Scientist: The target is malonate decarboxylase acyl carrier protein from Pseudomonadota: MEILEFEFKAGAPATQRCLVGCVGSGDLEVLMEPNVDGVLSVQVTTSVDGSEARWQNLFERMFAESLYPAMKLEINDFGATPGVVRLRIEQGLEEMGHA

The starting nanobody, numbered sequentially along its chain, is: EVQLVESGGGVVQPGGSLRLSCAASGFTDSFGTMYWYRQAAGIERELIAAISSTGNAMYVDSVKGRFTISRDNSENTMYLQMNSLRAEDTGLYYCARSSPSSGPRRGNKSFIWGQGTLVTVSS

A model of the two together, with the target as the first chain:
């Protein structure tokens, strides 16, 4: 189990908090909150050791190419694939009205 | 001001049990993910357990099956039930939490730390 932290440039802060995902093998839980600091901060608590580069590459593809709202993502990962991670984040954005 | 205060540490024989508490105060939102760390003499703090805001737990292998993390969001308190204690479990136990996203960033890696509670497992 490891804790990883990342930070990216962001747009205007998100306007509400949401929680998406569920507990289960191959899934994750994401708490998404407005970030008054004006950045996109990501904290990952993962059951999979040695995965920092995989997370960095995923987030660079998602967040460096598009401007997302300023928010804090708290991710609890139970072995999710990159596709599931992306799906849960996009679901949360849709729920908050940013999709 | 946000604070975390651990309690419940003490001296116990091998095979015994202890329950640690971490009381949180000064947070304006629901709890984020909360963590237990421990630090033996001469060693860096090590992560041992995590619990999400909805109560989903993760453990390192050395404590799986012996320790149970839980939380009571209505009391803003996290617990660590430690069973089948071993001499290797002796150390200072800290709780930690991610800084609230609605407040200023705090400390290194955005964590808020308690002061620790001492657990001694003596043979």
């Amino acid at each position: 189990m490891e804790i990883l932290e990342f930070e990216f440039k962001a747009g205007a802060p998100a306007t509400q908090r949401c929680l998406v995902g569920c507990v289960g093998s191959g899934d994750l839980e994401v708490l998404m909150e407005p970030n008054v600091d004006g950045v996109l901060s990501v904290q990952v608590t993962t059951s999979v050791d040695g995965s920092e580069a995989r997370w960095q590459n995923l987030f660079e593809r998602m967040f460096a190419e598009s401007l997302y709202p300023a928010m804090k993502l708290e991710i609890n990962d139970f072995g999710a694939t990159p596709g599931v991670v992306r799906l849960r984040i996009e679901q949360g954005l849709e729920e908050m009205g940013h999709a | 001001e946000v604070q975390l205060v651990e309690s419940g540490g003490g001296v116990v024989q091998p095979g015994g049990s202890l329950r640690l508490s971490c009381a949180a105060s000064g947070f304006t939102d629901s709890f984020g993910t909360m963590y237990w760390y421990r630090q033996a003499a001469g060693i860096e703090r090590e992560l041992i357990a995590a619990i999400s805001s909805t109560g989903n737990a993760m453990y390192v292998d050395s404590v799986k099956g012996r320790f149970t993390i839980s939380r009571d969001n209505s009391e803003n308190t996290m617990y660590l039930q430690m069973n089948s204690l071993r001499a290797e479990d002796t150390g200072l136990y800290y709780c930690a939490r991610s800084s609230p996203s609605s407040g200023p960033r705090r400390g290194n890696k955005s964590f808020i730390w308690g002061q620790g509670t001492l657990v001694t497992v003596s043979s």

Colleague: All structures and binding effects here are computed predictions, not measurements.

Scientist: What happens on changing asparagine 108 to glycine in the binder's CDR3?

Colleague: It is predicted to be neutral. Neither residue keeps a steady contact with the target, so there seems little to lose by removing the side chain. The starting design remains the baseline.

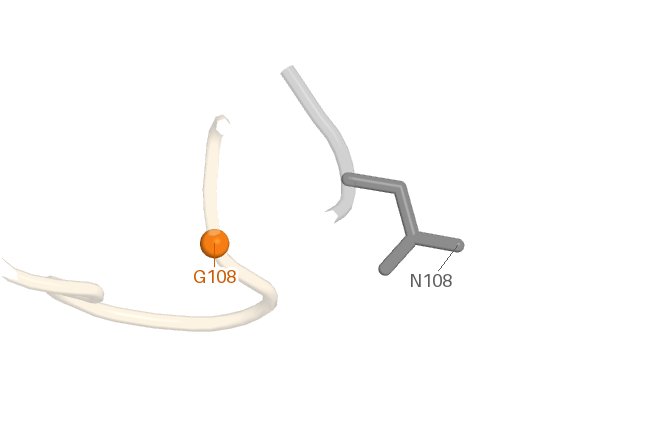
Asparagine 108 to glycine, with the old binder overlaid on the new pose; close-ups show old side chains gray, new ones orange and any target residues blue. Throughout, dashed lines are the polar contacts of just the one model drawn; some don't hold up in repeat predictions, and the text doesn't count them.

Scientist: What about serine 52 to threonine with methionine 58 to valine, both in CDR2?

Colleague: The calculation strongly disfavors the pair. In the baseline, Ser52 hydrogen-bonds to target Glu29 and rests against Asn76, while binder Met58 lies among target Met1, Thr45, Thr46, Ser47, Asn76, Asp77 and Phe78. Both replacements branch close to the backbone and may fit poorly, but the variant has no reliable pose, and their effects cannot be separated.

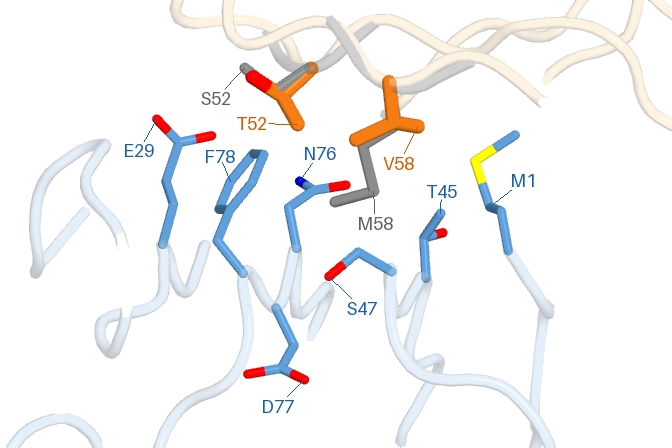
Serine 52 to threonine and methionine 58 to valine, overlaid on the earlier pose, with target residues including Met1, Glu29, Asn76 and Phe78.

Scientist: And serine 101 to arginine in CDR3?

Colleague: That is predicted to be harmless, with no gain. Serine hydrogen-bonds to target Glu33, whereas arginine finds no lasting partner despite its positive charge. That bond appears dispensable, and the baseline stays.

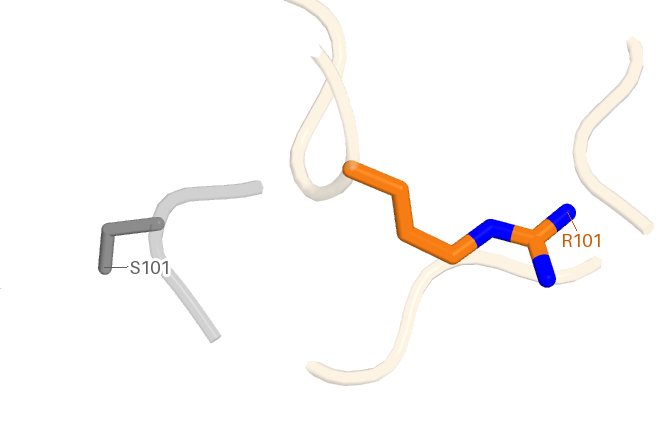
Serine 101 to arginine, with the old binder overlaid on the new pose.

Scientist: Next door, how does proline 100 to phenylalanine fare?

Colleague: It is predicted to boost binding. Proline has no steady contact, but phenylalanine lies against target Ser41, Gln43, Lys72, Leu73 and Glu74. The broad ring probably helps by covering this strand surface, where even polar side chains offer carbon atoms to pack against. Phe100 joins the baseline.

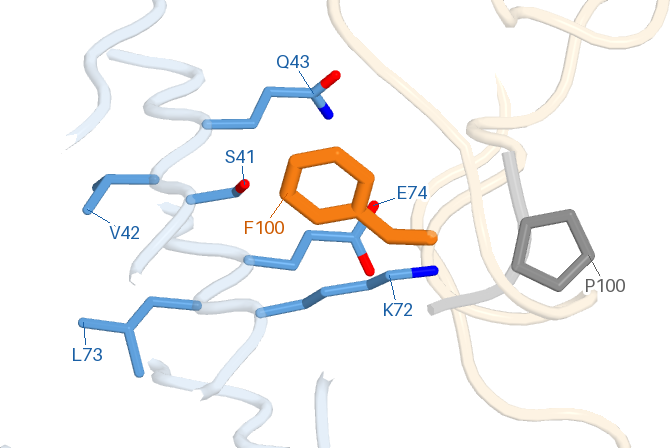
Proline 100 to phenylalanine, with target residues including Ser41, Gln43, Lys72 and Glu74.

Scientist: What does asparagine 56 to glutamate do in CDR2?

Colleague: It is predicted to diminish binding. Both residues touch target Val23 and Phe78, but glutamate loses asparagine's hydrogen bond to target Glu29, and binder Ser52 no longer rests against target Asn76. Repulsion between the two glutamates is a plausible cause. The baseline keeps asparagine.

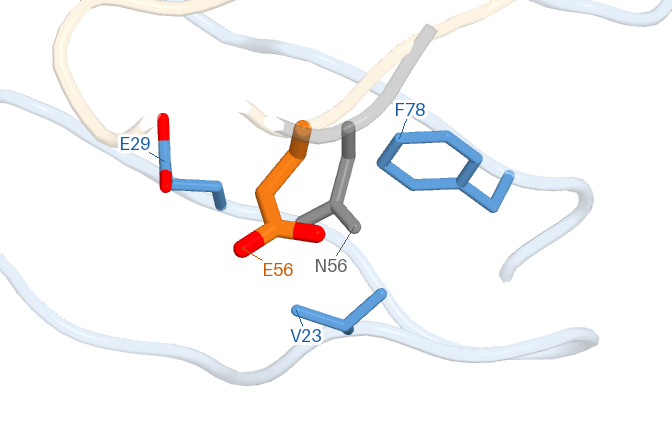
Asparagine 56 to glutamate, with target Val23, Glu29 and Phe78.

Scientist: Suppose CDR3 combines phenylalanine 100 to alanine with serine 101 to arginine?

Colleague: This variant is predicted to be harmful and is set aside. Alanine keeps none of the ring's contacts, and Arg101 only grazes target Lys72, replacing a serine that has no steady partner in this baseline. Since the arginine alone is neutral in the starting design, losing the ring is the likelier cause.

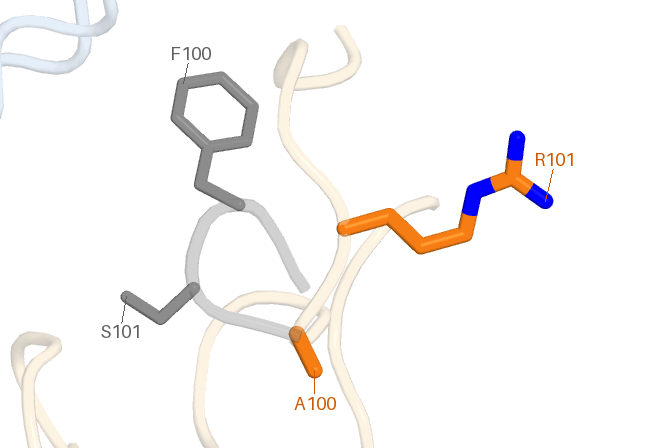
Phenylalanine 100 to alanine and serine 101 to arginine, with the old binder overlaid on the new pose.

Scientist: What about phenylalanine 111 to serine, further along CDR3?

Colleague: The prediction is neutral, so the baseline holds. Packing against target Ile3 disappears and Ser111 makes no steady contact, while binder Ser98 gains a hydrogen bond to target Glu74. Either this ring contributes little or the new bond compensates.

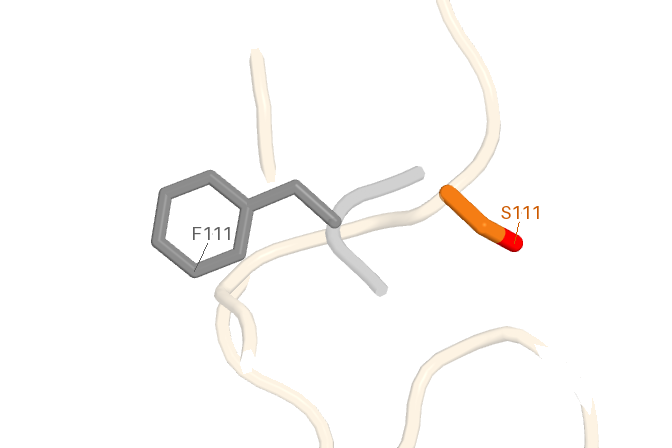
Phenylalanine 111 to serine, with the old binder overlaid on the new pose.

Scientist: And asparagine 108 to arginine in the same loop?

Colleague: The calculation neither favors nor disfavors it. Where asparagine has no steady partner, arginine just brushes target Glu5, and binder Lys109 also settles against that glutamate. The charges are complementary, but the contacts seem too light to matter. Asparagine stays.

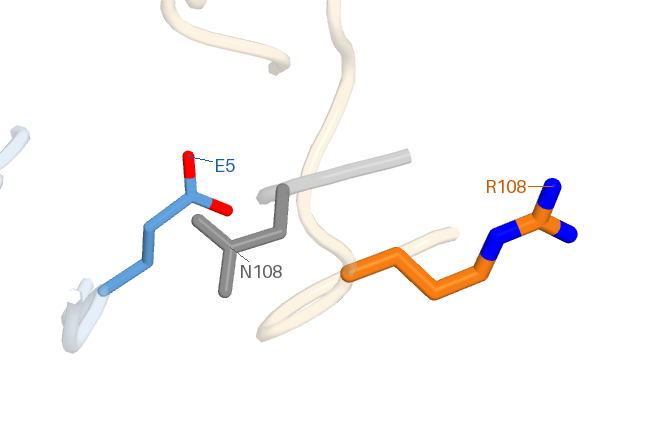
Asparagine 108 to arginine near target Glu5, with the old binder overlaid on the new pose.

Scientist: How about glycine 32 to histidine in CDR1, with alanine 50 to tyrosine in CDR2?

Colleague: Together they are predicted to be highly deleterious. In the baseline, Gly32 lightly touches target Leu31 and Glu74, and Ala50 just reaches target Met1 and Thr45. There may be too little room for rings, though the variant cannot be placed with confidence and either replacement could be responsible. Both small residues stay.

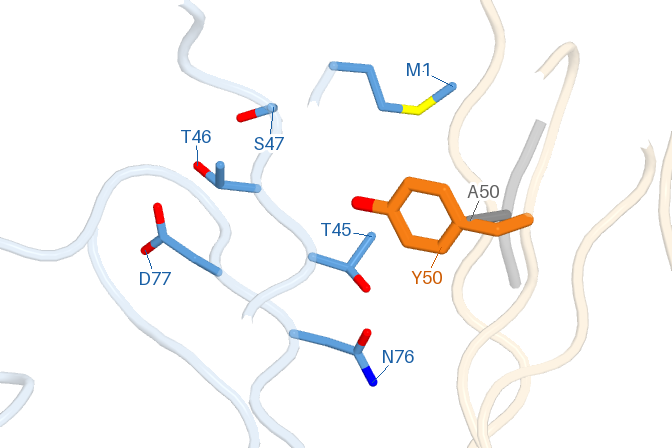
Alanine 50 to tyrosine, with target residues including Met1, Thr45 and Asn76.

Scientist: What follows from threonine 33 to arginine in CDR1, with phenylalanine 111 to leucine in CDR3?

Colleague: That combination is predicted to diminish binding sharply and is dropped. Baseline Thr33 makes a backbone hydrogen bond with target Glu74 and another hydrogen bond with Asn76, while binder Phe111 touches target Ile3. A long arginine might disrupt the close approach to that target strand, but no dependable pose emerges, and neither replacement is assessed alone.

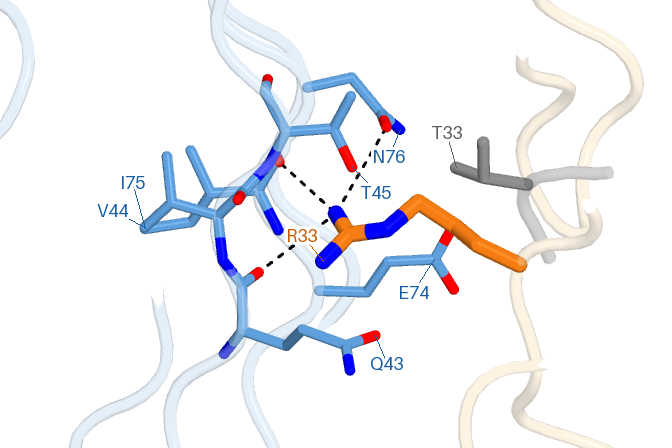
Threonine 33 to arginine, with target residues including Gln43, Thr45, Glu74 and Asn76.

Scientist: And methionine 58 to isoleucine by itself, in CDR2?

Colleague: It is strongly disfavored by the calculation. Methionine reaches between target Met1, the Thr45 to Ser47 stretch and the Asn76 to Phe78 stretch. Isoleucine is similarly sized and hydrophobic, yet gives no trustworthy pose. I infer that this site needs a flexible, unbranched shape, which also fits the valine-containing variant. Met58 stays.

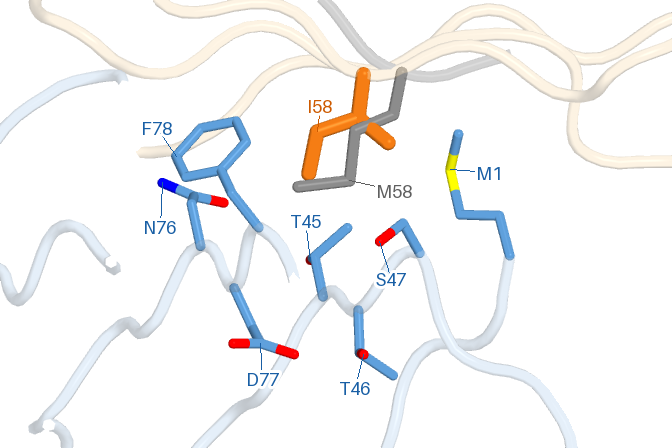
Methionine 58 to isoleucine, with target residues including Met1, Thr45, Ser47, Asn76 and Phe78.

Scientist: What about asparagine 56 to arginine, also in CDR2?

Colleague: This one is predicted to be beneficial. Arginine keeps contact with target Phe78 and lies against Glu29, giving up asparagine's hydrogen bond there and its contact with Val23. Binder Phe31 also loses contact with target Leu31. Arginine and glutamate both lose that hydrogen bond but have opposite outcomes, suggesting that charge near target Glu29 is what matters. The baseline now carries Arg56 and Phe100.

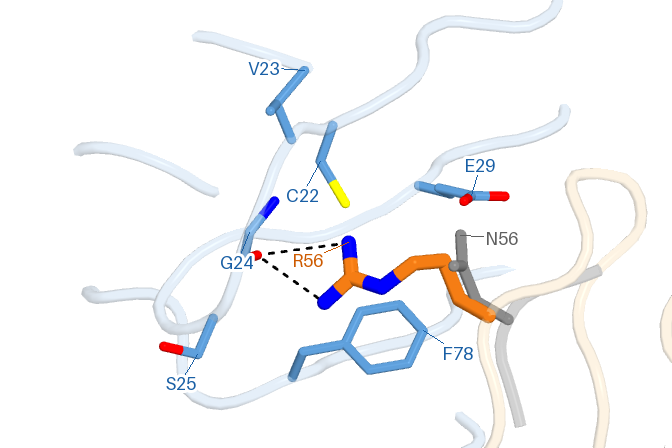
Asparagine 56 to arginine, with target residues including Val23, Glu29 and Phe78.

Scientist: On this baseline, what does asparagine 108 to glycine do?

Colleague: It is predicted to be neutral again and is not carried forward. Neither residue engages the target steadily. Binder Phe100 picks up contacts with target Ser41 and Val42, without evident benefit.

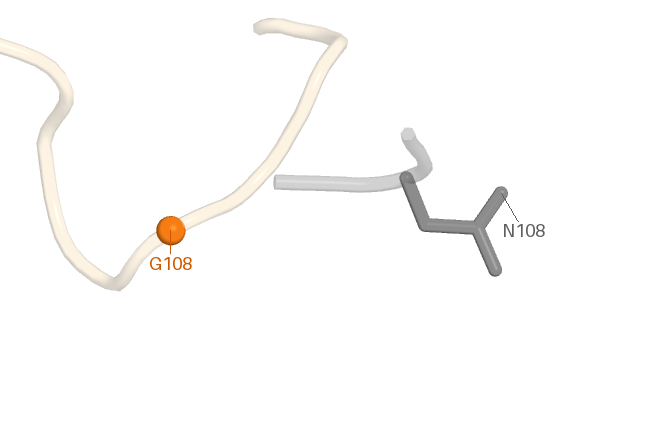
Asparagine 108 to glycine, with the old binder superimposed on the new pose.

Scientist: And aspartate 29 to tyrosine in CDR1?

Colleague: Predicted binding is about the same. Aspartate forms a salt bridge with target Arg17 but also sits near the like charge of target Glu33. Tyrosine engages neither, so losing an attraction and a repulsion may cancel out. Binder Arg56 gains contact with target Gly26, and the baseline is unchanged.

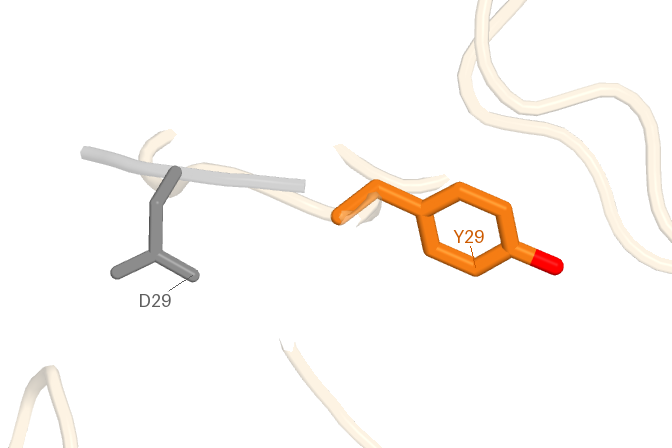
Aspartate 29 to tyrosine, with the old binder overlaid on the new pose.

Scientist: How does CDR3 respond to serine 110 to glycine with phenylalanine 111 to leucine?

Colleague: The pair is predicted to be helpful. Ser110 has no steady contact, whereas Gly110 makes a backbone hydrogen bond with target Glu5. Leu111 only skims target Ile3 and Gln43, where phenylalanine packs more fully. Glycine's flexibility may let the loop approach that strand, but neither replacement can be credited alone. Both enter the baseline.

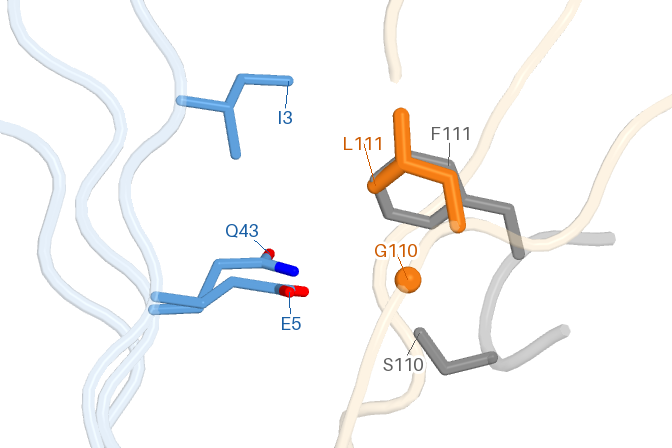
Serine 110 to glycine and phenylalanine 111 to leucine, with target Ile3, Glu5 and Gln43.

Scientist: What about threonine 33 to proline in CDR1, with glycine 110 to serine in CDR3?

Colleague: That is predicted to be very harmful, and neither is kept. Pro33 touches target Gln43 and Glu74 but loses threonine's hydrogen bonds to Glu74 and Asn76, while binder Ser110 still hydrogen-bonds to target Glu5. The pose shifts, bringing binder Ser53 to target Glu74 and binder Thr54 to target Leu19. Meanwhile binder Asp29, Arg56 and Ser98 lose their respective contacts with target Arg17, Phe78 and Glu74. Proline has neither a backbone NH nor a hydroxyl, which could explain the disruption, although the serine may share responsibility.

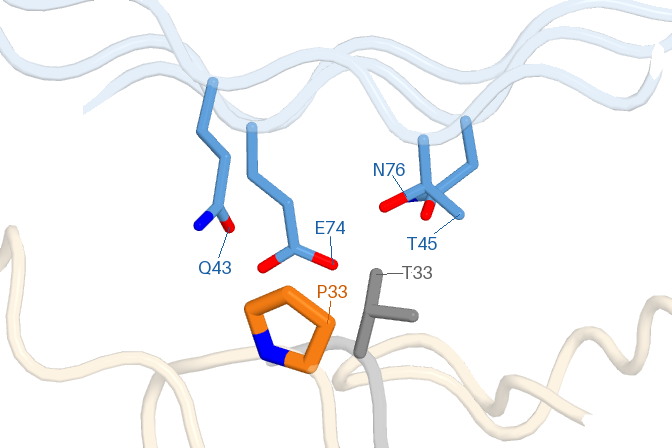
Threonine 33 to proline, with target Gln43, Thr45, Glu74 and Asn76.

Scientist: And serine 53 to asparagine in CDR2, with serine 98 to histidine in CDR3?

Colleague: These are predicted to be neutral together, leaving the baseline as it is. Binder position 53 stays marginal, grazing target Glu29 but no longer Leu31. His98 trades serine's hydrogen bond with target Glu74 for one with Glu5, plus contact with Gln43. Binder Ser30 and Phe31 gain contacts with target Glu33, and Phe31 with target Lys72, but binder Asp29 loses its salt bridge. Gains and losses may balance.

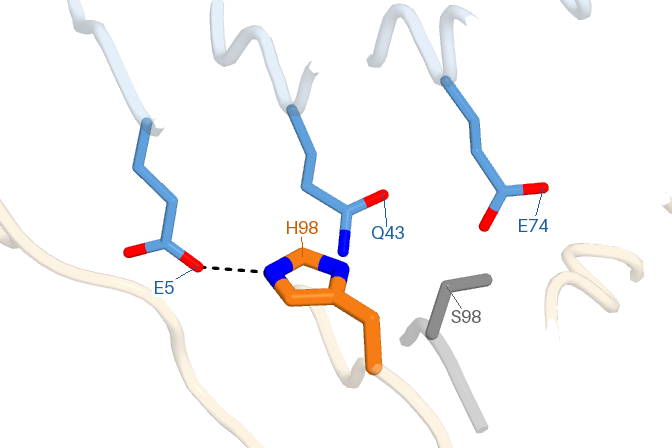
Serine 98 to histidine, with target Glu5, Gln43 and Glu74.

Scientist: What does asparagine 108 to histidine do in CDR3?

Colleague: It is predicted to be harmless but offers no advantage, so it is not kept. In this baseline Asn108 hydrogen-bonds to target Asn35 and Asp37 and rests against Ser41, while histidine only brushes target Asp37 and Lys72. The contacts do not explain why that loss costs so little.

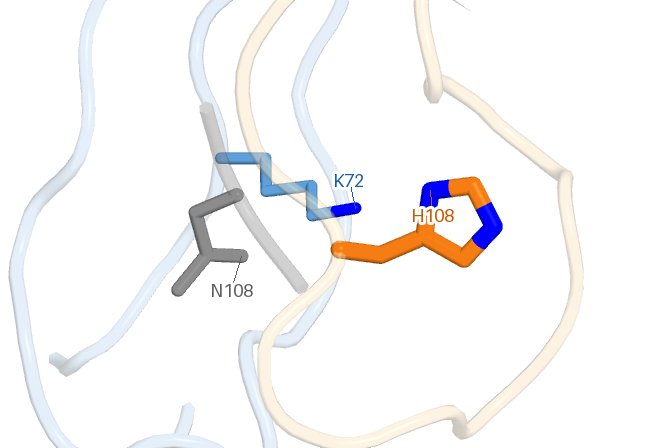
Asparagine 108 to histidine near target Lys72, with the old binder overlaid on the new pose.

Scientist: Which design comes out best overall?

Colleague: The one combining asparagine 56 to arginine, proline 100 to phenylalanine, serine 110 to glycine and phenylalanine 111 to leucine. The calculation strongly favors it over the start, and its interface is confidently modelled.

Its sequence is: EVQLVESGGGVVQPGGSLRLSCAASGFTDSFGTMYWYRQAAGIERELIAAISSTGRAMYVDSVKGRFTISRDNSENTMYLQMNSLRAEDTGLYYCARSSFSSGPRRGNKGLIWGQGTLVTVSS

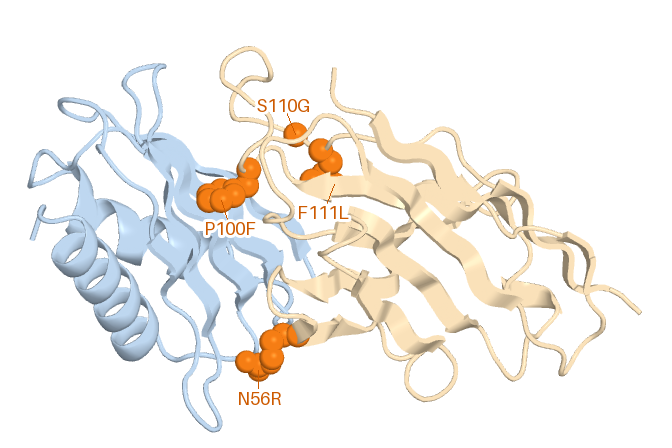
The whole final complex, with the target pale blue, the binder pale orange and side chains that differ from the start as orange spheres.

Scientist: So what does this target want from a binder?

Colleague: In CDR2, the predictions favor unbranched methionine at 58, nestled among target Met1, Thr45 and Phe78, and positive arginine at 56 near target Glu29. In the final model that arginine touches target Phe78 and hydrogen-bonds to the backbone of Gly26. In CDR1, they support keeping Thr33 bonded to target Glu74 and Asn76. Binder Tyr35, Leu47, Ser52 and Thr54 also line the interface, though none is varied alone.

In CDR3, they favor an aromatic ring at 100, which ends up against target Leu31, Met32, Glu33 and Glu74, although its partners vary between models. They also favor the Gly110 and Leu111 pair, with a backbone bond to target Glu5. Binder positions 29, 101 and 108 appear tolerant.

The predictions argue against negative charge at binder position 56 and branching near the backbone at 58. Less certainly, because the evidence comes from paired replacements, they also argue against arginine or proline at 33 and bulky residues at 32 and 50 together.